Researcher: The target is a bacterial MaoC-like domain-containing protein.

Target sequence: MGRYFEEFNTGDVIESPSRVVTAEDIDTFVRLTGDNNRLHTDDAFAQSQGFPRRIAHGALVLSVATGLAWQTGILEDTTRAFRGITDWKFTLPVHPGDAIRIRGTITELKAYPRMKSGAVSIGLTVLNDAGQIVCTGSLNMLMAMRPAV

Starting antibody Fv, with VH and VL each numbered sequentially: VH: EVQLVESGGGLVQPGGSLRLSCVASGLNFEKSLMSWVRQAPGKGLEWVSAITIASGYTYYSDSVKGRFTISRDSSMNTLYLQMDSLRVEDTAVYFCARVATYEDGVGSDGDNPILYWGQGTLVTVSS VL: QSVVTQPPSVSAAPGQKVTISCSGGSFNFGFRGVSWYQQLPGTAPKLLIYDDNKRLSGIPDRFSGSKSGTSATLDITGLQTGDEADYYCGTFDGISYRHVFGGGTKLTVL

Folding the sequences together gives this model.
């Protein structure tokens, strides 16, 4: 069971397991989205642009990060809505075979008692396995309040 | 306490080879972006090479590409720089460097400064 | 290769302020964090400032950094004789995984 709104505190830290981003993940994302940019599909082209190999889509990294946030367990069965994302910045490339994980910090809480819900902002830092930041941003969630007794 | 201790510098003739070592302690070496930075006598800092984590992508400045090889042995917490086909222009103090991580509290905004430096080892290339 | 430009030297009397500039040229500092390093004579560099204006723990607040457009500055106030050193700005290029340094500025305290 995930956390109800009342169980979040500003400054709480959450951490995910690591997940390897594979070449197959990238190929699947190309097929799913149609984003055929050669930076994602062609090692030789990426090398001509100064990368050692092709890179994952920024949007794939974002999508994996949201899955990692779910894997922390705090959102299970208590999420009312994923309201949005803010200030996402992509700072380092992710190559096939790189592992990523997230560290989340609860940055803002706002109660909506009439809706039996509360808004929770989660500041995410996405880290590679060398501890370098690959992207940052906020997940803005609407979480259920505890059921009345 | 973090320490980086370089060794292997010395006098070598042009065309010769030398291998530098850097033993790291007090940090998670296998999860570190490591680098070599050099400084010729009376000159500024020049980045030489970097190696990422255990999967090991390597990067080189244009001035050393094809002649130098960066590597590491995580079981020994040791970074290496194999320098082949040495030139007089390679004369410098060589610093072992470790880039800041998020866990250091320095990389939290996506900046990647060099946080830890060794004291350097002198390489002199002279006939 | 990319050029990051610093004045070769600056000087001032003890207690005064100096400003050391850093211009990125082909590196757009607006998209990259700027770091500042101090190198005392005969020693390794040490990090002072990262992400434009953040001081490393233990660095006195008389050291401060800022960035505007393609320029960055390091300000040192209350100048002390122990501040005599070479100062380097630097940045990290995430594409090539290289650090790029300015040419260095020698600070003399008179």

Modeller: All the structures and effects discussed here come from computation, and none from experiment.

Researcher: What happens with tyrosine in place of VH Thr101, in CDR-H3?

Modeller: The variant ranks lower than the starting design. Neither has a reliable modelled position on the target, so there are no contacts to explain the difference. We keep the starting design.

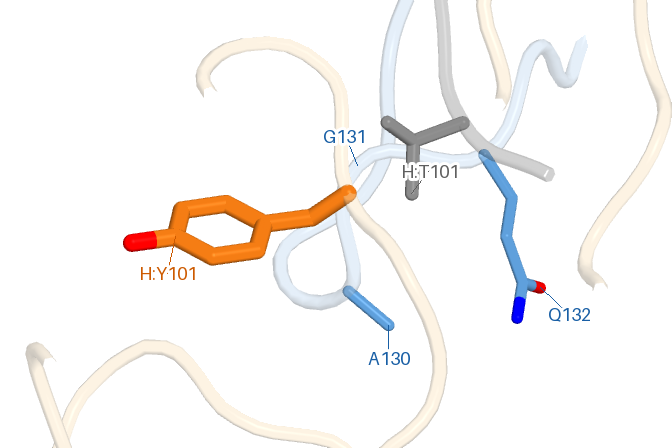
Tyrosine in place of VH Thr101 near target Ala130, Gly131 and Gln132, with the old side chain gray, the new one orange and target residues blue. The close-ups each come from a single predicted structure, whose polar contacts are dashed; a bond that most other predictions lack is treated as absent in the text.

Researcher: And isoleucine in place of VH Thr52, in CDR-H2?

Modeller: The modelled interface improves greatly, and this becomes the current lead. The antibody now takes a defined position, with Ile52 grazing the target loop at Asp129 and Ala130. Isoleucine keeps threonine's branched shape but replaces the hydroxyl with hydrocarbon, which may suit the alanine, though such light contact hardly explains so large a gain.

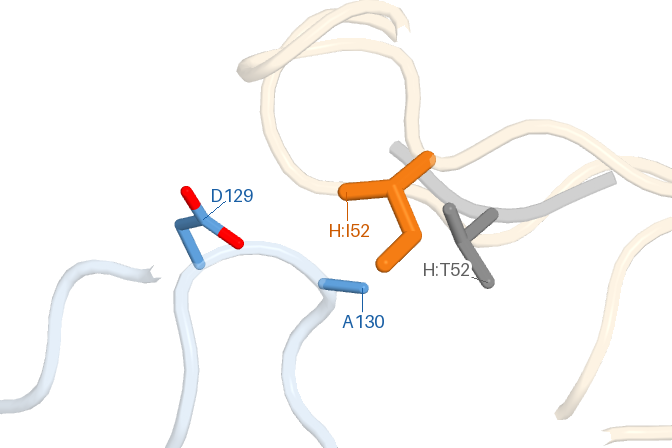
Isoleucine in place of VH Thr52, with target Asp129 and Ala130.

Researcher: What about arginine in place of VH Lys31, in CDR-H1?

Modeller: The ranking is essentially unchanged, so lysine stays. It sits near the target's Arg101, putting two positive charges together. Arginine adds some packing against that residue but preserves the unfavorable charge pairing.

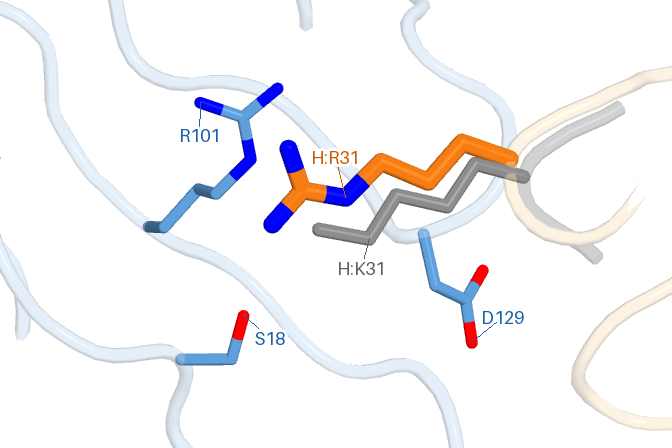
Arginine in place of VH Lys31, with target Ser18, Arg101 and Asp129.

Researcher: Suppose we put valine in place of VH Ser32 and glycine in place of VH Asp109.

Modeller: The predicted effect is neutral, and neither is kept. Valine, like serine, only brushes target Asp129 and Ala130. Glycine in CDR-H3 gives up the aspartate's salt bridge to target Lys89 and its packing on Thr91 and Ile133. Meanwhile, target Gln132 trades hydrogen bonds with VH Ala100 and VH Asn112 for one with VL Tyr97. Either the salt bridge matters little or the rearrangement compensates.

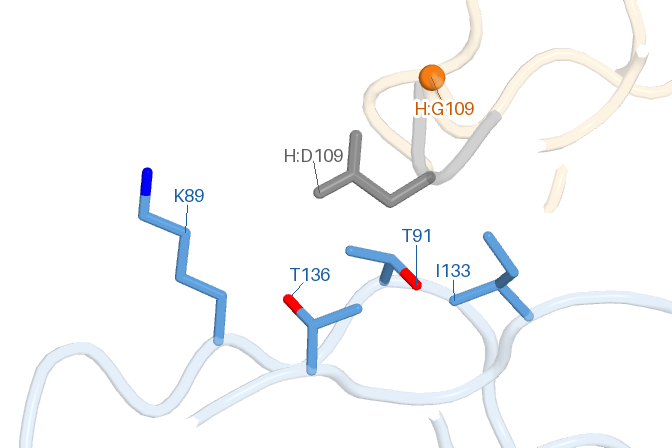
Glycine in place of VH Asp109, with target Lys89, Thr91 and Ile133.

Researcher: How about proline in place of VH Tyr59, with leucine in place of VH Glu103?

Modeller: The modelled interface deteriorates sharply, so both are dropped. Tyr59 in CDR-H2 rests against the target's Pro52, and Glu103 in CDR-H3 forms a salt bridge with its Arg101. Neither replacement holds a steady contact, and VH Tyr57 also comes away from target Arg53. Proline lacks the ring's reach and leucine lacks the charge, so either could be responsible.

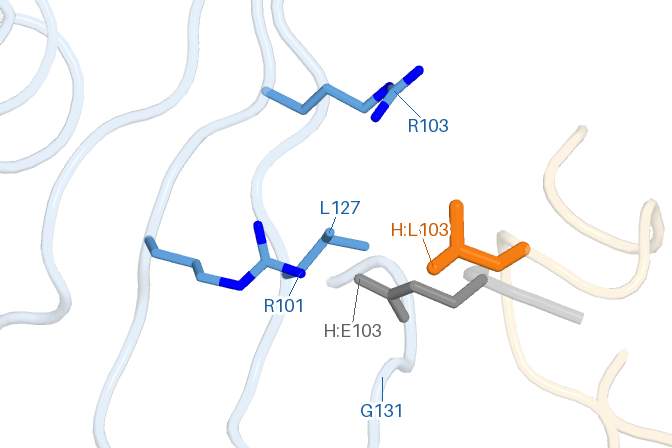
Leucine in place of VH Glu103, with target Arg101, Arg103 and Leu127.

Researcher: What does phenylalanine in place of VH Tyr102 do?

Modeller: It ranks about level with the current lead, which stays. Removing the hydroxyl costs a hydrogen bond to target Arg103, but the ring still lies against Arg103, Thr125, Leu127 and Ile133, and the backbone still bonds to the backbone of Gly131. That suggests ring packing matters more here than the hydroxyl.

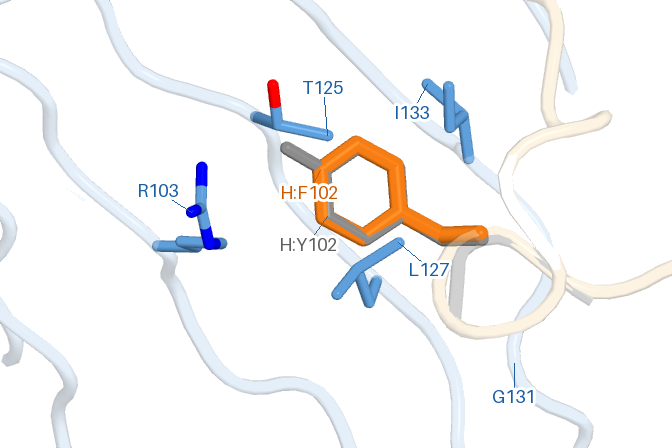
Phenylalanine in place of VH Tyr102, with target Arg103, Thr125, Leu127 and Ile133.

Researcher: And asparagine in place of VH Ser32, together with lysine in place of VH Ala54?

Modeller: That pair is predicted to destabilize the complex and is set aside. Asparagine skims target Asp129 and Ala130 just as serine does. Lysine packs on Asp129 as alanine does, without forming the salt bridge its charge might suggest. With the contacts so similar, the cause is unclear.

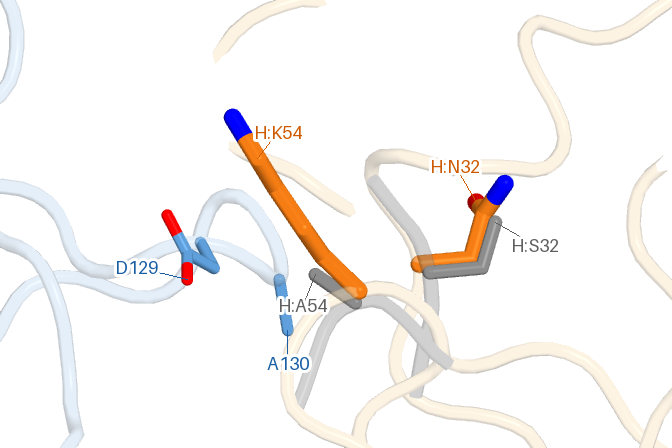
Asparagine in place of VH Ser32 and lysine in place of VH Ala54, with target Asp129 and Ala130.

Researcher: What about tyrosine in place of VH Ser55, in CDR-H2?

Modeller: The predicted effect is negative, so serine remains. Serine hardly reaches target Asp129, whereas tyrosine packs on Asp98 and Asp129 and hydrogen bonds to the backbones of Ala99 and Asp129. VH Tyr57 gains a bond to target Asp98, and VH Lys31 leaves target Arg101 for a salt bridge with Asp129. These gains do not explain the result. Perhaps fitting a large ring here carries a cost that outweighs them.

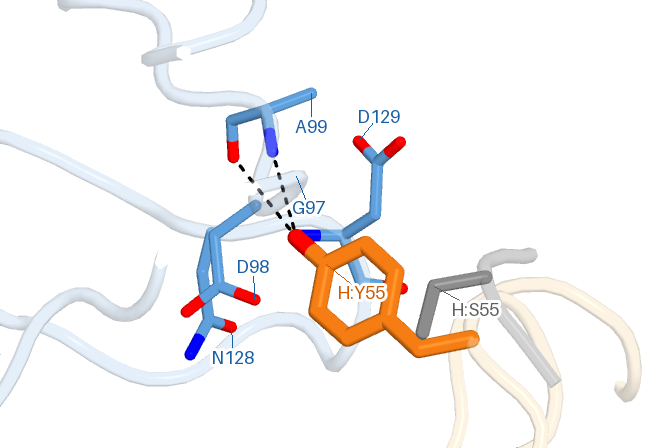
Tyrosine in place of VH Ser55, with target Asp98, Ala99 and Asp129.

Researcher: Suppose we use phenylalanine in place of both VH Ser55 and VL Tyr97.

Modeller: This variant ranks far lower, and neither mutation is kept. VH Phe55 leans on target Gly97, and VH Lys31 again pairs with target Asp129. In CDR-L3, Phe97 still contacts target Pro93 but cannot make tyrosine's hydrogen bond to Asn128. Both bulk at VH 55 and the missing hydroxyl at VL 97 are plausible causes.

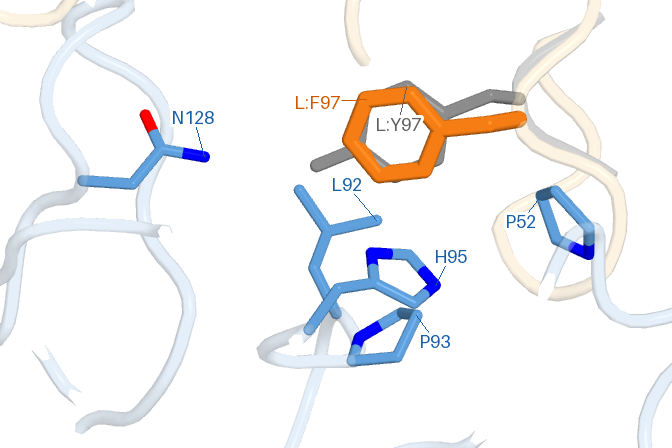
Phenylalanine in place of VL Tyr97, with target Pro93, His95 and Asn128.

Researcher: How does tyrosine in place of VH Lys31 fare, with glycine in place of VL Ile95?

Modeller: The modelled interface is no better or worse, and the current lead stands. Tyrosine replaces the charge repulsion at target Arg101 with a hydrogen bond and lies along Asp129, Ala130 and Gly131. Glycine in CDR-L3 loses most of isoleucine's packing on target Gly50 and Phe51. A gain may be cancelling a loss, or both effects may be small.

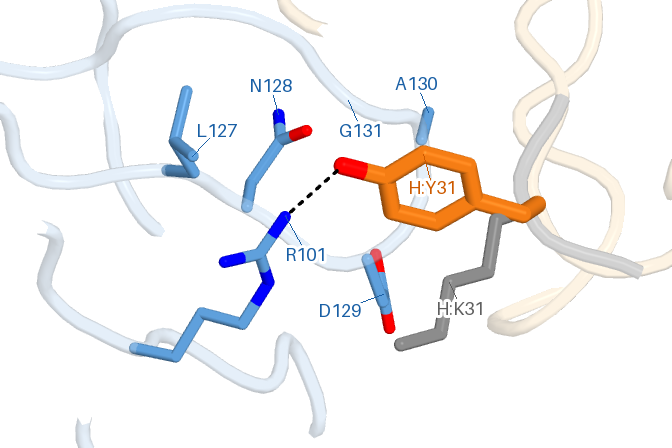
Tyrosine in place of VH Lys31, with target Arg101, Asp129, Ala130 and Gly131.

Researcher: What about glutamine in place of VL Arg32 and alanine in place of VL Gly94?

Modeller: Together they are predicted to stabilize the complex, and both enter the current lead. In CDR-L1, glutamine loses arginine's hydrogen bond to the target's Thr91 backbone and only grazes Thr91 and Leu92. In CDR-L3, alanine adds a faint touch on Thr91 to glycine's light contact with Leu92 and Pro93.

Elsewhere, VH Asn112 and VL Tyr97 settle against target Gln132, with the tyrosine bonding to it. VH Ala100 loses its backbone bond to Gln132, and VH Asp109 releases target Lys89 and Thr91. The repacking might help, but a similar shift accompanies the neutral variant with VH Gly109, so it is an incomplete explanation.

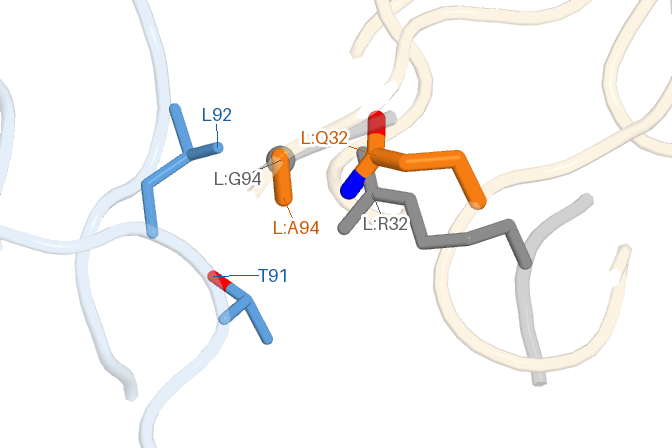
Glutamine in place of VL Arg32 and alanine in place of VL Gly94, with target Thr91 and Leu92.

Researcher: And leucine in place of VH Tyr57, with serine in place of VH Thr101?

Modeller: The modelled interface improves, making this the current lead. Tyr57 in CDR-H2 packs on target Arg53 and Gly97 and bonds to the Pro96 backbone, while the smaller leucine sits against Gly97 and Asp98. Target Arg53 now bonds to the backbone of VH Thr58 and packs with VH Tyr59, which also gains a hydrogen bond to target His95. Serine meets target Gly131 just as threonine does. Leucine may be making room for its neighbors, although the two mutations are not separated.

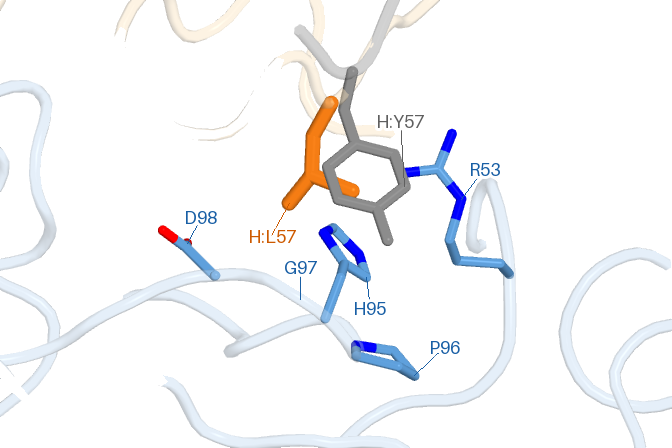
Leucine in place of VH Tyr57, with target Arg53, Pro96, Gly97 and Asp98.

Researcher: What if we put glycine in place of VH Ala54 and threonine back in place of VH Ser101?

Modeller: There is no appreciable predicted effect, so neither is adopted. Glycine loosens the contact with target Asp129, while the VH Ser55 backbone gains a hydrogen bond to it. Threonine keeps the packing on target Gly131. This hints that Leu57 matters more than Ser101, but the glycine clouds the comparison.

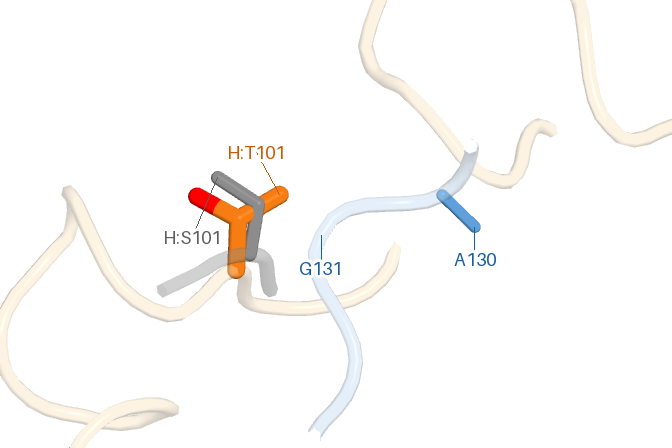
Threonine in place of VH Ser101, with target Ala130 and Gly131.

Researcher: How about tryptophan in place of VH Tyr59 and leucine in place of VL Phe92?

Modeller: The variant ranks lower, and both are discarded. Tryptophan still packs on target Pro52 and His95 but loses tyrosine's contact with Arg53 and hydrogen bond to His95. In CDR-L3, leucine makes only slight contact with target Leu92 and Gln132, where phenylalanine packs against Leu92. VL Tyr97 picks up that packing, apparently without making up for the losses.

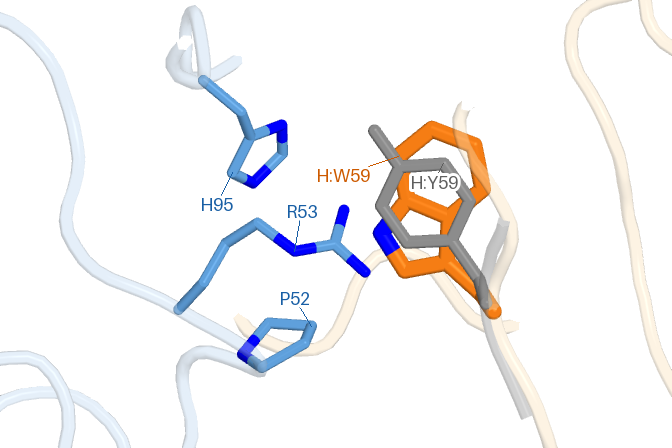
Tryptophan in place of VH Tyr59, with target Pro52, Arg53 and His95.

Researcher: And aspartate in place of VH Glu103, with methionine in place of VL Tyr97?

Modeller: The predicted effect is negative, so the current lead is retained. Aspartate keeps the charge but is one carbon shorter, and the salt bridge to target Arg101 fades to a marginal contact. Methionine packs on target Pro93 instead of His95 and loses tyrosine's hydrogen bonds to Asn128 and Gln132. VH Leu57 also slips off target Gly97, and VH Tyr59 loses its Arg53 packing and His95 bond. Either mutation could account for the decline.

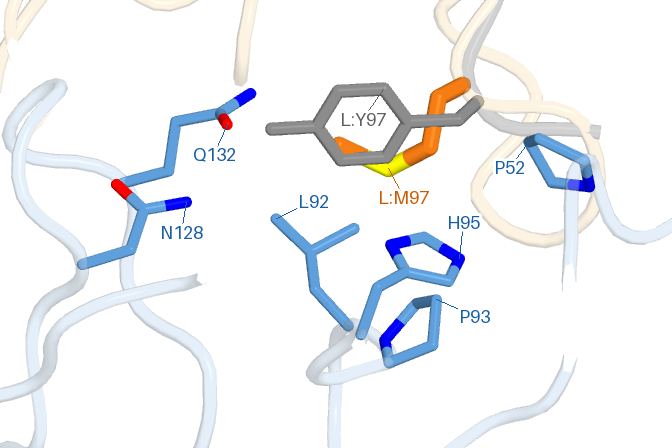
Methionine in place of VL Tyr97, with target Pro93, His95, Asn128 and Gln132.

Researcher: What does serine in place of VH Asn112, in CDR-H3, do?

Modeller: The ranking holds steady, and asparagine stays. Serine keeps the hydrogen bond to target Gln132 but gives up the packing against it, while VL Tyr97 gains contact with target Leu92. A smaller polar side chain seems sufficient here.

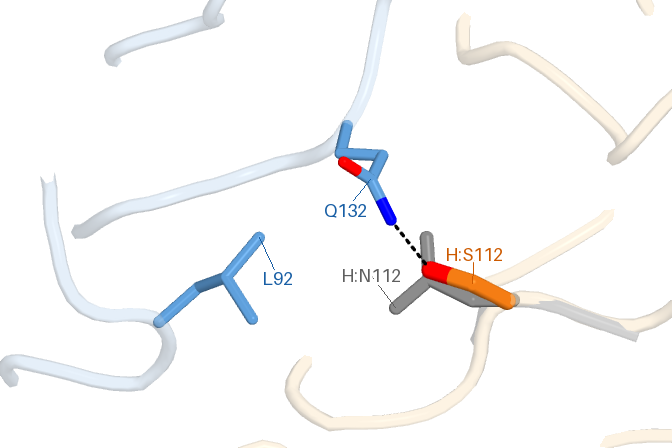
Serine in place of VH Asn112, with target Leu92 and Gln132.

Researcher: Which design is best overall?

Modeller: The current lead, carrying VH Ile52, Leu57 and Ser101 with VL Gln32 and Ala94. It ranks far higher than the start and has a confidently modelled interface, though whether it really binds is unknown.

Its sequence: VH: EVQLVESGGGLVQPGGSLRLSCVASGLNFEKSLMSWVRQAPGKGLEWVSAIIIASGLTYYSDSVKGRFTISRDSSMNTLYLQMDSLRVEDTAVYFCARVASYEDGVGSDGDNPILYWGQGTLVTVSS VL: QSVVTQPPSVSAAPGQKVTISCSGGSFNFGFQGVSWYQQLPGTAPKLLIYDDNKRLSGIPDRFSGSKSGTSATLDITGLQTGDEADYYCGTFDAISYRHVFGGGTKLTVL

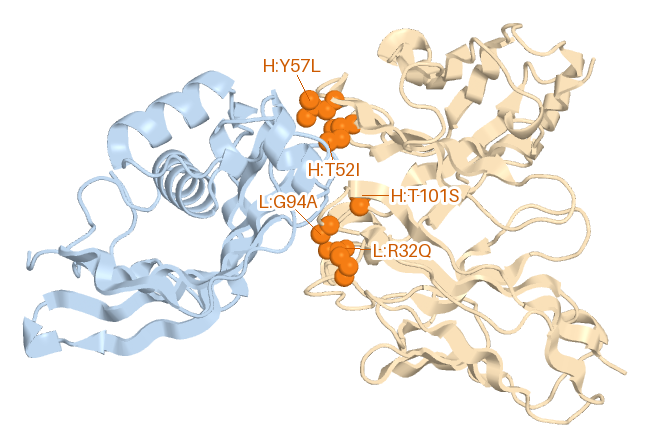
The final complex, with the target pale blue, the binder pale orange and side chains that differ from the start as orange spheres.

Researcher: So what does this target want from a binder?

Modeller: The predictions favor close contact with the target loop from Asp129 to Ile133. Isoleucine at VH 52, beside Ala130, gives the clearest single gain. They also favor an aromatic ring at VH 102 across target Arg103, Thr125, Leu127 and Ile133, with its hydroxyl optional, and a small side chain at VH 101 against Gly131. Asparagine or serine at VH 112 can bond to target Gln132.

From paired mutations, so less certainly, they favor glutamate at VH 103 to reach target Arg101, tyrosine at VH 59 for Pro52, Arg53 and His95, and tyrosine at VL 97 for His95, Asn128 and Gln132. VH Leu57 beside target Gly97 and Asp98 belongs to one favorable pair, and VL Gln32 with Ala94 forms another. VL Phe92 and Ile95 supply hydrophobic contact with target Leu92 and Phe51, respectively.

They argue against large rings at VH 55, even one that adds contacts, and against combinations that shorten or neutralize VH Glu103 or remove the hydrogen bonds of VH Tyr59 and VL Tyr97.